# An antibody Fv against a bacterial SAP domain-containing protein

The starting design is an antibody Fv that sits against the loops and neighboring helices of a bacterial SAP domain-containing protein.

Target: MHINDVRKIAKRMSINTYRMGKVEIIRAIQRAERNPECFGTDRVFVCGETGCLWRSDCETLVRNSRVA

Starting design: VH: QVQLQQSGAELMKPGASVKISCKATGYTFTYAVLEWVKQRPGHGLEWIGEILLHNGNTHYNEKFKGKATFTADKSSNTAYMQLSSLTSEDSAVYYCARKRGLSPGTLAYWGQGTSVTVSS VL: DIKMTQSPSSMYASLGERVTITCKASQDIYYFLNWFQQKPGKSPKTLIYRADSLQDGVPSRFSGSGSGQDYSLTISSLEYEDMGIYYCLQHGFSPRTFGSGTKLEIK

Modelled complex:
């Protein structure tokens, strides 16, 4: 998901996204939803939450961090 | 305030199909995920699957593949579950439910349930 | 599928009594566990999320604890309105799976 769309979602939740990166914004959304702040962790490889909006971004982030 | 309103009780004959509706109010439908749960006396609660409303993608519990089909109408904020080839095993109360948010999370908002009775 | 073994299946308790209900998962579910209450003729209501966090509007006499495979719901002092069926749900692995339920009745 493009960061501008992530910011729109965060604004609806009254989350201030000033100078925040995409990862920080998504974790702030998870915290505001009272969900696990699991975005960008290695749990993505065993996660069965197929309906998670962040799943594609989560897989991409973790995959990229494993490529040195 | 999120509310989920389901269609009324259905009395059905074996072999027929039924379509249950779930209308959402009090939230933006764009990124919602709606989930479906079956409750039958003596068998507890079973997760049927989910539909992602922003793109229409569906995920089914393997147990319900071929039985349940999910669709949605964004213009009316309504999700649907169709049950095909009804048998007495399909007699249950069916719930739609919504996650608290867009991430892994609890089923925080529940519809009132739709009773489906399949006559023998 | 993750099997959730819930116990007891039913119980009677007195007003003011401390009540504990347990769920055991067939493998580690990493705190992705919720507790629900369902009263007769009503839809389920969320009590506890992330194993130990109280949902808004739920009385503080409800608490959750546990880790790994073993989780508990505790009612510190039972009230009449607490009668109903209690379920656990794991959502760490697909498909989501529920415990078989605990029917709580008051003497």
């Amino acid at each position: 998901m493009h960061i501008n769309d992530v910011r729109k979602i965060a604004k609806r939740m009254s989350i201030n996204t000033y100078r925040m990166g995409k990862v920080e914004i998504i974790r702030a959304i998870q915290r505001a939803e009272r969900n696990p702040e699991c975005f960008g962790t290695d749990r993505v490889f065993v996660c069965g939450e197929t309906g998670c909006l962040w799943r594609s971004d989560c897989e991409t982030l973790v995959r990229n961090s494993r490529v040195a | 305030q999120v509310q989920l309103q389901q269609s009324g009780a259905e009395l059905m004959k074996p072999g027929a199909s039924v379509k249950i509706s779930c209308k959402a109010t009090g939230y933006t439908f764009t990124y919602a995920v709606l989930e479906w749960v079956k409750q039958r006396p003596g068998h507890g609660l079973e997760w049927i699957g989910e539909i992602l409303l922003h793109n229409g993608n569906t995920h089914y519990n393997e147990k319900f593949k071929g039985k349940a089909t999910f669709t949605a109408d964004k213009s009316s904020n309504t999700a649907y579950m169709q049950l095909s080839s009804l048998t007495s095993e399909d007699s249950a109360v069916y719930y739609c439910a919504r996650k608290r948010g867009l991430s892994p999370g609890t089923l925080a908002y529940w519809g009132q349930g739709t009773s489906v009775t399949v006559s023998s | 599928d993750i099997k959730m073994t819930q116990s007891p299946s039913s119980m009677y308790a007195s007003l003011g009594e401390r009540v504990t209900i347990t769920c055991k998962a067939s493998q580690d579910i990493y705190y992705f566990l919720n507790w629900f209450q369902q009263k007769p003729g009503k839809s389920p209501k969320t009590l506890i999320y992330r194993a130990d966090s109280l949902q808004d509007g739920v009385p503080s006499r409800f608490s959750g604890s546990g880790s790994g495979q073993d989780y508990s719901l505790t009612i510190s002092s039972l009230e009449y309105e607490d009668m109903g069926i209690y379920y656990c749900l794991q959502h760490g692995f697909s498909p989501r799976t529920f415990g078989s339920g605990t029917k709580l009745e008051i003497k």

Numbering is sequential along each chain. Binder residues are marked VH or VL, and unmarked residues are the target's. The structures are computed, and each change in binding is a prediction about the modelled interface rather than a measurement.

The CDR-H3 loop lies across Glu33, Asn35, Leu53 and Trp54. VH Lys99 and VL Arg96 form salt bridges with Glu49, while VL Phe32 rests on Pro36 and Arg43. Each step is compared with the reference, the best design so far.

## Step 1: VH T28F

Q: What does a large aromatic side chain do in CDR-H1?

A: The substitution is predicted to leave binding about the same. VH Thr28 only grazes Arg12, whereas phenylalanine covers Ile9, Arg12 and Met13. The patch suits a hydrophobic ring, yet the added contact brings no clear benefit, and the reference stands.

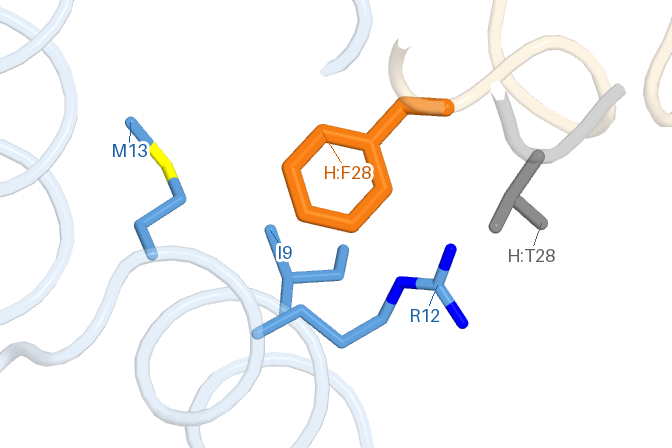
VH T28F beside Ile9, Arg12 and Met13, with the old side chain gray, the new one orange and target residues blue. The close-ups each come from a single predicted structure, whose polar contacts are dashed; the description keeps to bonds found in a majority of the models.

## Step 2: VL Y30E

Q: How does a negative charge fare in CDR-L1?

A: No real change in binding is expected, so tyrosine stays. Glutamate turns a glancing contact with Arg43 into a salt bridge, but the cost of shedding water may offset the attraction.

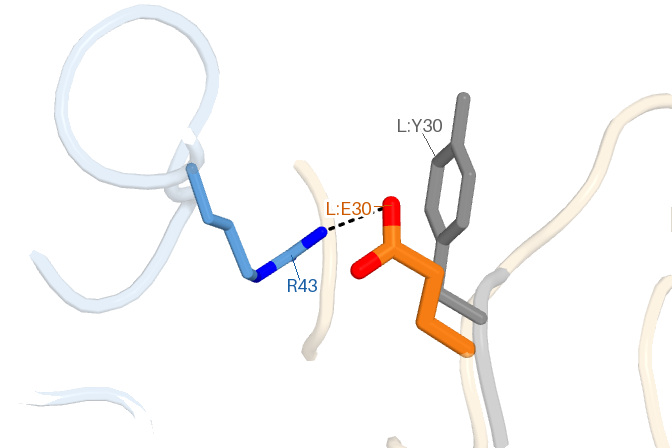
VL Y30E next to Arg43.

## Step 3: VH H54V+S103N + VL R50K

Q: What follows from changing CDR-H2, CDR-H3 and CDR-L2 together?

A: Predicted binding is similar, though the pose is uncertain, and nothing is kept. Beforehand, VH His54 has no stable contact, VH Ser103 hydrogen-bonds to Glu33 and Trp54, and VL Arg50 lies on Pro36. Their replacements cannot be placed reliably.

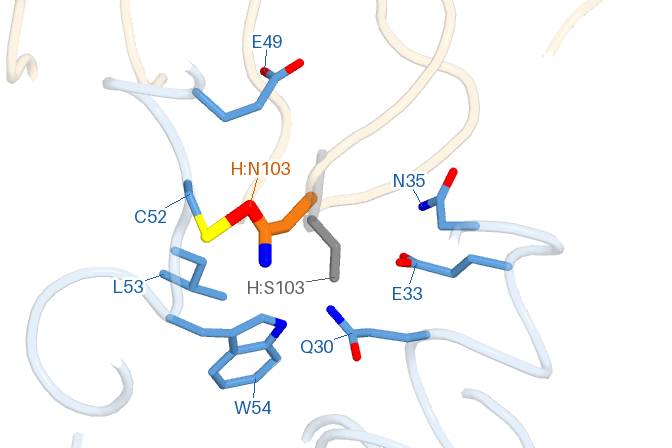
VH S103N with Gln30, Glu33, Asn35, Glu49, Cys52, Leu53 and Trp54.

## Step 4: VH G101K

Q: What happens when a CDR-H3 glycine becomes lysine?

A: The variant is expected to bind about as well, and the reference is unchanged. VH Gly101 skims Glu33 and Asn35. The new pose is too uncertain to show whether lysine pairs with that glutamate.

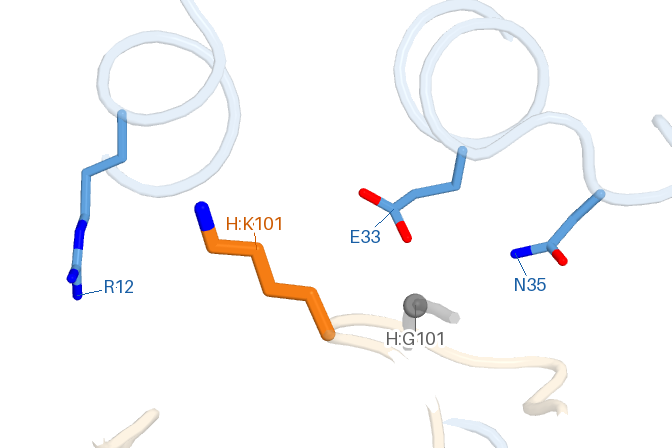
VH G101K near Arg12, Glu33 and Asn35.

## Step 5: VL Y49I

Q: Does the side chain at this framework position matter?

A: Binding is predicted to hold steady, and tyrosine remains. VL Tyr49 leans on Arg34, which the shorter isoleucine hardly reaches, suggesting that this contact contributes little.

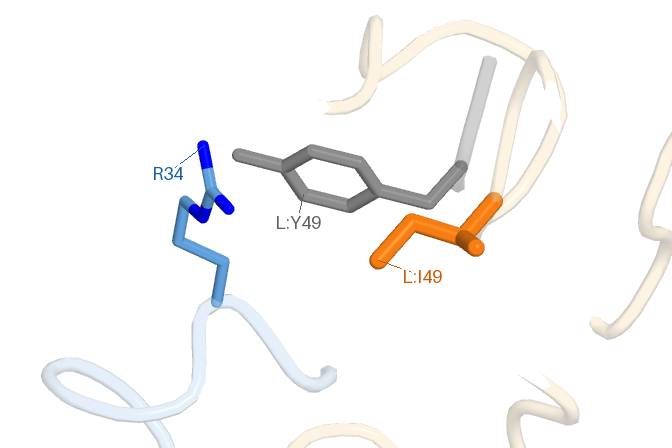
VL Y49I beside Arg34.

## Step 6: VL F32Y

Q: What does adding a hydroxyl to this CDR-L1 ring do?

A: It is predicted to strengthen binding, and the variant becomes the reference. Both rings sit on Pro36 and Arg43, while VL Arg50 gains a hydrogen bond to the Arg34 backbone. In some later models the tyrosine hydrogen-bonds to Arg43, so it may add a polar contact without sacrificing packing.

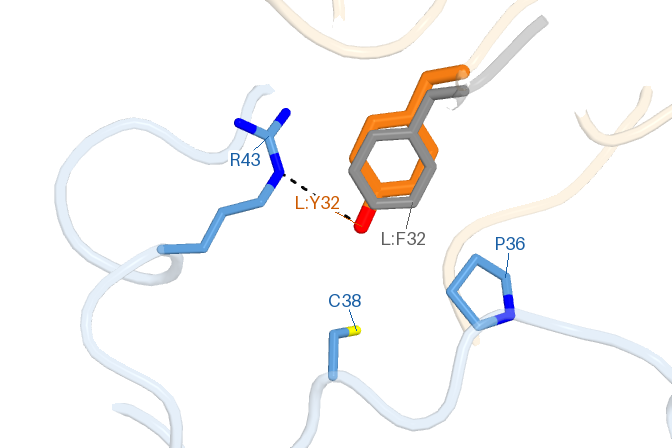
VL F32Y with Pro36, Cys38 and Arg43.

## Step 7: VH P104S + VL F93R

Q: How do polar replacements in CDR-H3 and CDR-L3 fare?

A: This variant is expected to be a stronger binder, and both substitutions carry forward. VH Ser104 keeps proline's contacts with Asn35 and Glu49 but gives up Cys38 and Cys52. VL Arg93 only brushes Val46, where phenylalanine packs. These losses do not explain the gain, and neither substitution can be credited alone.

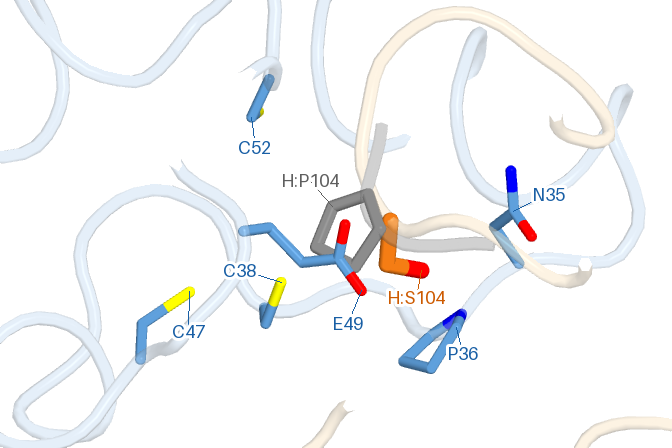
VH P104S among Asn35, Pro36, Cys38, Cys47, Glu49 and Cys52.

## Step 8: VH H59S + VL Y32E

Q: What comes of a smaller CDR-H2 residue and an acid in CDR-L1?

A: The pair is predicted to weaken binding and is dropped. VH Ser59 loses most of histidine's contact with Thr50. VL Glu32 forms a salt bridge with Arg43, but abandons Pro36 and sits near Glu49. Lost packing and charge repulsion could both contribute.

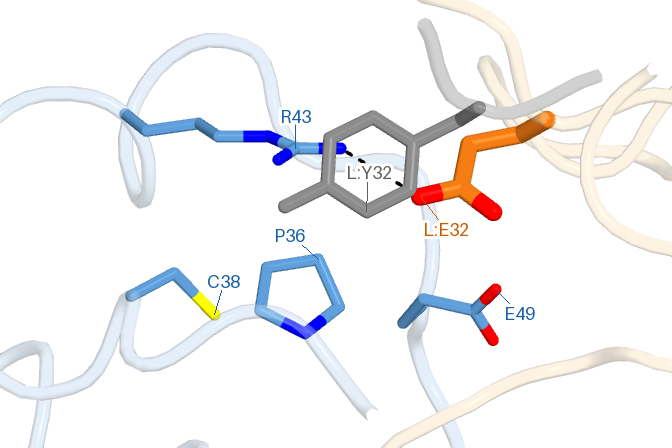
VL Y32E with Pro36, Cys38, Arg43 and Glu49.

## Step 9: VH L52Q

Q: How does glutamine compare with leucine in CDR-H2?

A: Expected binding is essentially unchanged, so leucine stays. It rests on Gly51, whereas glutamine only skims Thr50 and Gly51. Close packing here appears dispensable.

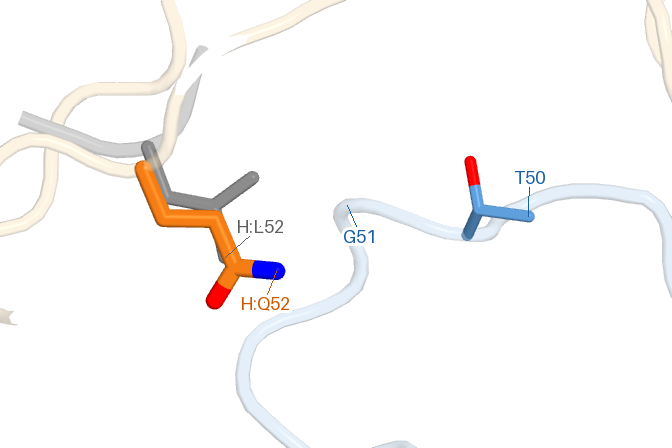
VH L52Q beside Thr50 and Gly51.

## Step 10: VH E50H+K99S

Q: What if charged residues in CDR-H2 and CDR-H3 are both replaced?

A: The prediction is for comparable binding, and the reference holds. VH His50 preserves the hydrogen bond to Thr50 but not the one to Gly51, and VH Ser99 loses lysine's salt bridge with Glu49. A new hydrogen bond from VH Ser104 to Glu49 may partly compensate.

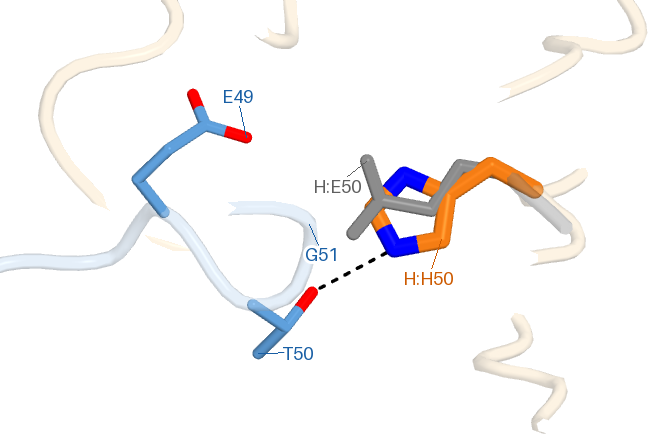
VH E50H with Glu49, Thr50 and Gly51.

## Step 11: VH Y31A+S104Y + VL S94N

Q: What results from removing a CDR-H1 ring, adding one in CDR-H3 and altering CDR-L3?

A: A weaker binder is expected, and none of these is retained. VH Ala31 gives up tyrosine's packing on Met1, Ile9 and Leu53, and VL Asn94 sits more loosely on Gly48. VH Tyr104 adds packing on Asn35 and Pro36, but VL Arg96 loses its salt bridge with Glu49. Uncovering the hydrophobic patch and crowding the center are both plausible causes.

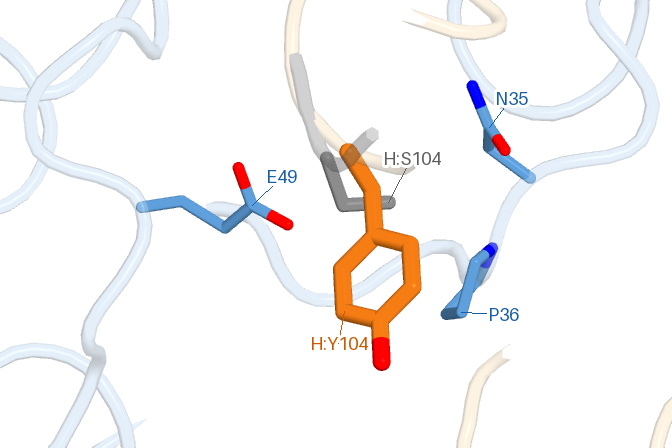
VH S104Y against Asn35, Pro36 and Glu49.

## Step 12: VH T106P

Q: What does proline do late in CDR-H3?

A: It is predicted to strengthen binding greatly, giving a new reference. VH Thr106 has no stable target contact, and proline merely grazes Asn35. However, VH Arg100 gains hydrogen bonds to Asn35 and the Arg34 backbone. Proline restricts backbone motion, so it probably acts by setting the loop's shape.

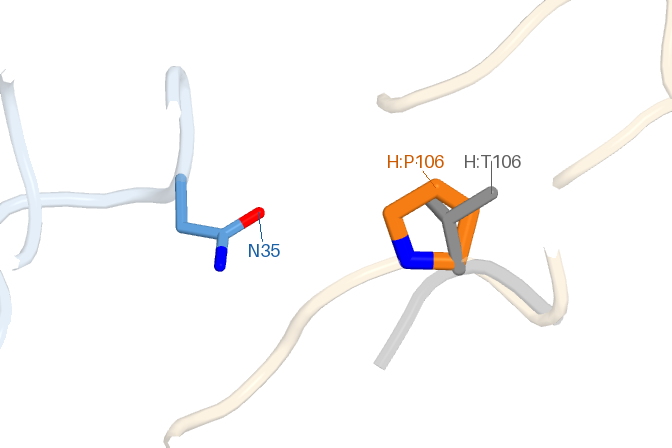
VH T106P near Asn35.

## Step 13: VH S104P + VL Y32F

Q: What happens when these two positions return to their starting residues?

A: The result is expected to be a much weaker binder and is set aside. VH Pro104 regains packing on Cys38, Glu49 and Cys52, and VL Phe32 still covers Pro36 and Arg43. VH Lys99 loses a hydrogen bond to Gly51, but the contacts hardly explain so large a drop. The outcome agrees with steps 6 and 7 without separating the two positions.

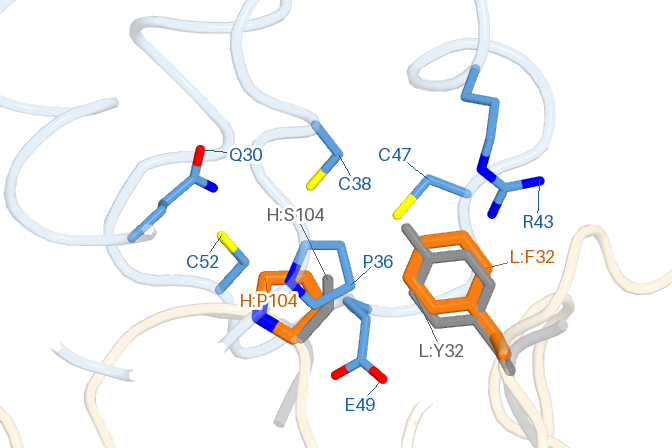
VH S104P and VL Y32F with Gln30, Pro36, Cys38, Arg43, Cys47, Glu49 and Cys52.

## Step 14: VH R100T + VL R96H

Q: How does the design respond to replacing arginines in CDR-H3 and CDR-L3?

A: Binding is predicted to weaken, so both arginines stay. VH Thr100 loses arginine's hydrogen bonds to Glu33, Arg34 and Asn35. VL His96 trades the Glu49 salt bridge for a hydrogen bond to the Gly48 backbone. Either loss may matter, since neither replacement matches arginine's reach or charge.

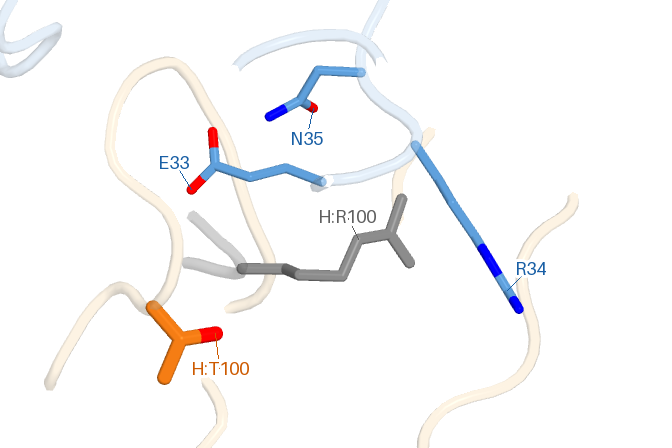
VH R100T beside Glu33, Arg34 and Asn35.

## Step 15: VH T28F+T30E + VL R96K

Q: What do a ring and an acid in CDR-H1 do alongside lysine in CDR-L3?

A: Together they are predicted to strengthen binding and form the new reference. VH Phe28 covers Ile9, Arg12 and Met13, and VH Glu30 pairs with Arg12, where threonine makes no stable contact. VL Lys96 preserves the Glu49 salt bridge, and VH Tyr27 now engages Glu33. Phenylalanine alone is neutral in step 1, so the gain may depend on its companions or on the substitutions adopted since.

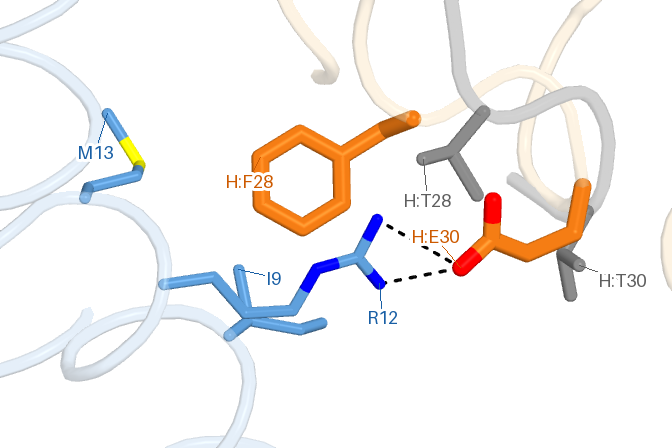
VH T28F and T30E with Ile9, Arg12 and Met13.

## Step 16: VH F28N+S103N + VL Y32A

Q: What is the effect of two asparagines in VH and an alanine in CDR-L1?

A: The variant is expected to be a far weaker binder and is discarded. VH Asn28 leaves Ile9 and Met13, and VL Ala32 no longer reaches Pro36 or Arg43. VH Asn103 exchanges contact with Gln30 for Asn35 and Trp54. Losing both aromatic rings is a likely cause, though the shares are unknown.

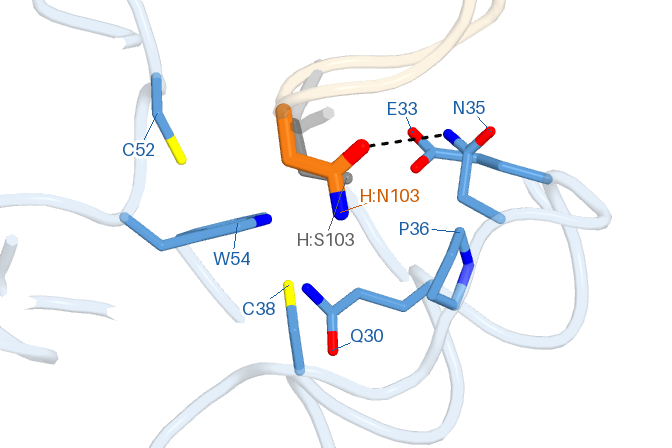
VH S103N with Gln30, Glu33, Asn35, Pro36, Cys38, Cys52 and Trp54.

## The final design

The best design comes from step 15 and carries VH T28F+T30E+P104S+T106P + VL F32Y+F93R+R96K. Its interface is confidently modelled, and it is expected to be a much stronger binder than the start.

Final design: VH: QVQLQQSGAELMKPGASVKISCKATGYFFEYAVLEWVKQRPGHGLEWIGEILLHNGNTHYNEKFKGKATFTADKSSNTAYMQLSSLTSEDSAVYYCARKRGLSSGPLAYWGQGTSVTVSS VL: DIKMTQSPSSMYASLGERVTITCKASQDIYYYLNWFQQKPGKSPKTLIYRADSLQDGVPSRFSGSGSGQDYSLTISSLEYEDMGIYYCLQHGRSPKTFGSGTKLEIK

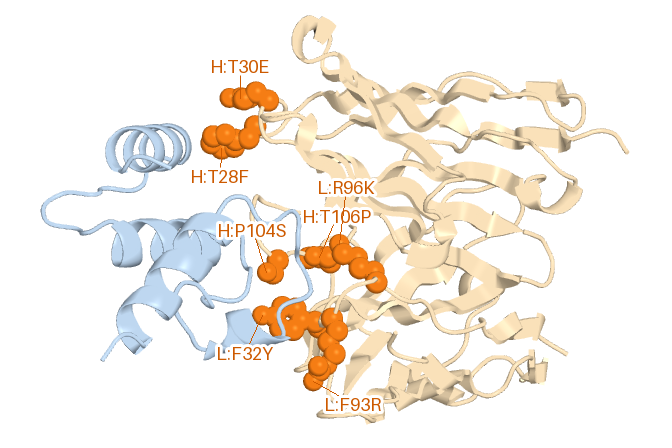
The final complex, with the target pale blue, the binder pale orange and side chains that differ from the start as orange spheres.

## What this target wants

The predictions favor tyrosine at VL 32 against Pro36 and Arg43, and proline at VH 106, apparently shaping CDR-H3 so that VH Arg100 bonds along Glu33 to Asn35. These two substitutions help when made singly.

Evidence from combined changes supports a small serine at VH 104, a positive side chain at VL 96 facing Glu49, an acid at VH 30 beside Arg12, and aromatic rings at VH 28 and 31 over the patch around Ile9, Met13 and Leu53. VH 52 and VL 30 and 49 appear more tolerant.

The predictions disfavor combinations that strip away those rings, put an acid at VL 32 near Glu49, place tyrosine or restore proline at VH 104, or shorten VH Arg100 while removing the charge at VL 96. Extra packing or a new salt bridge does not by itself ensure stronger predicted binding.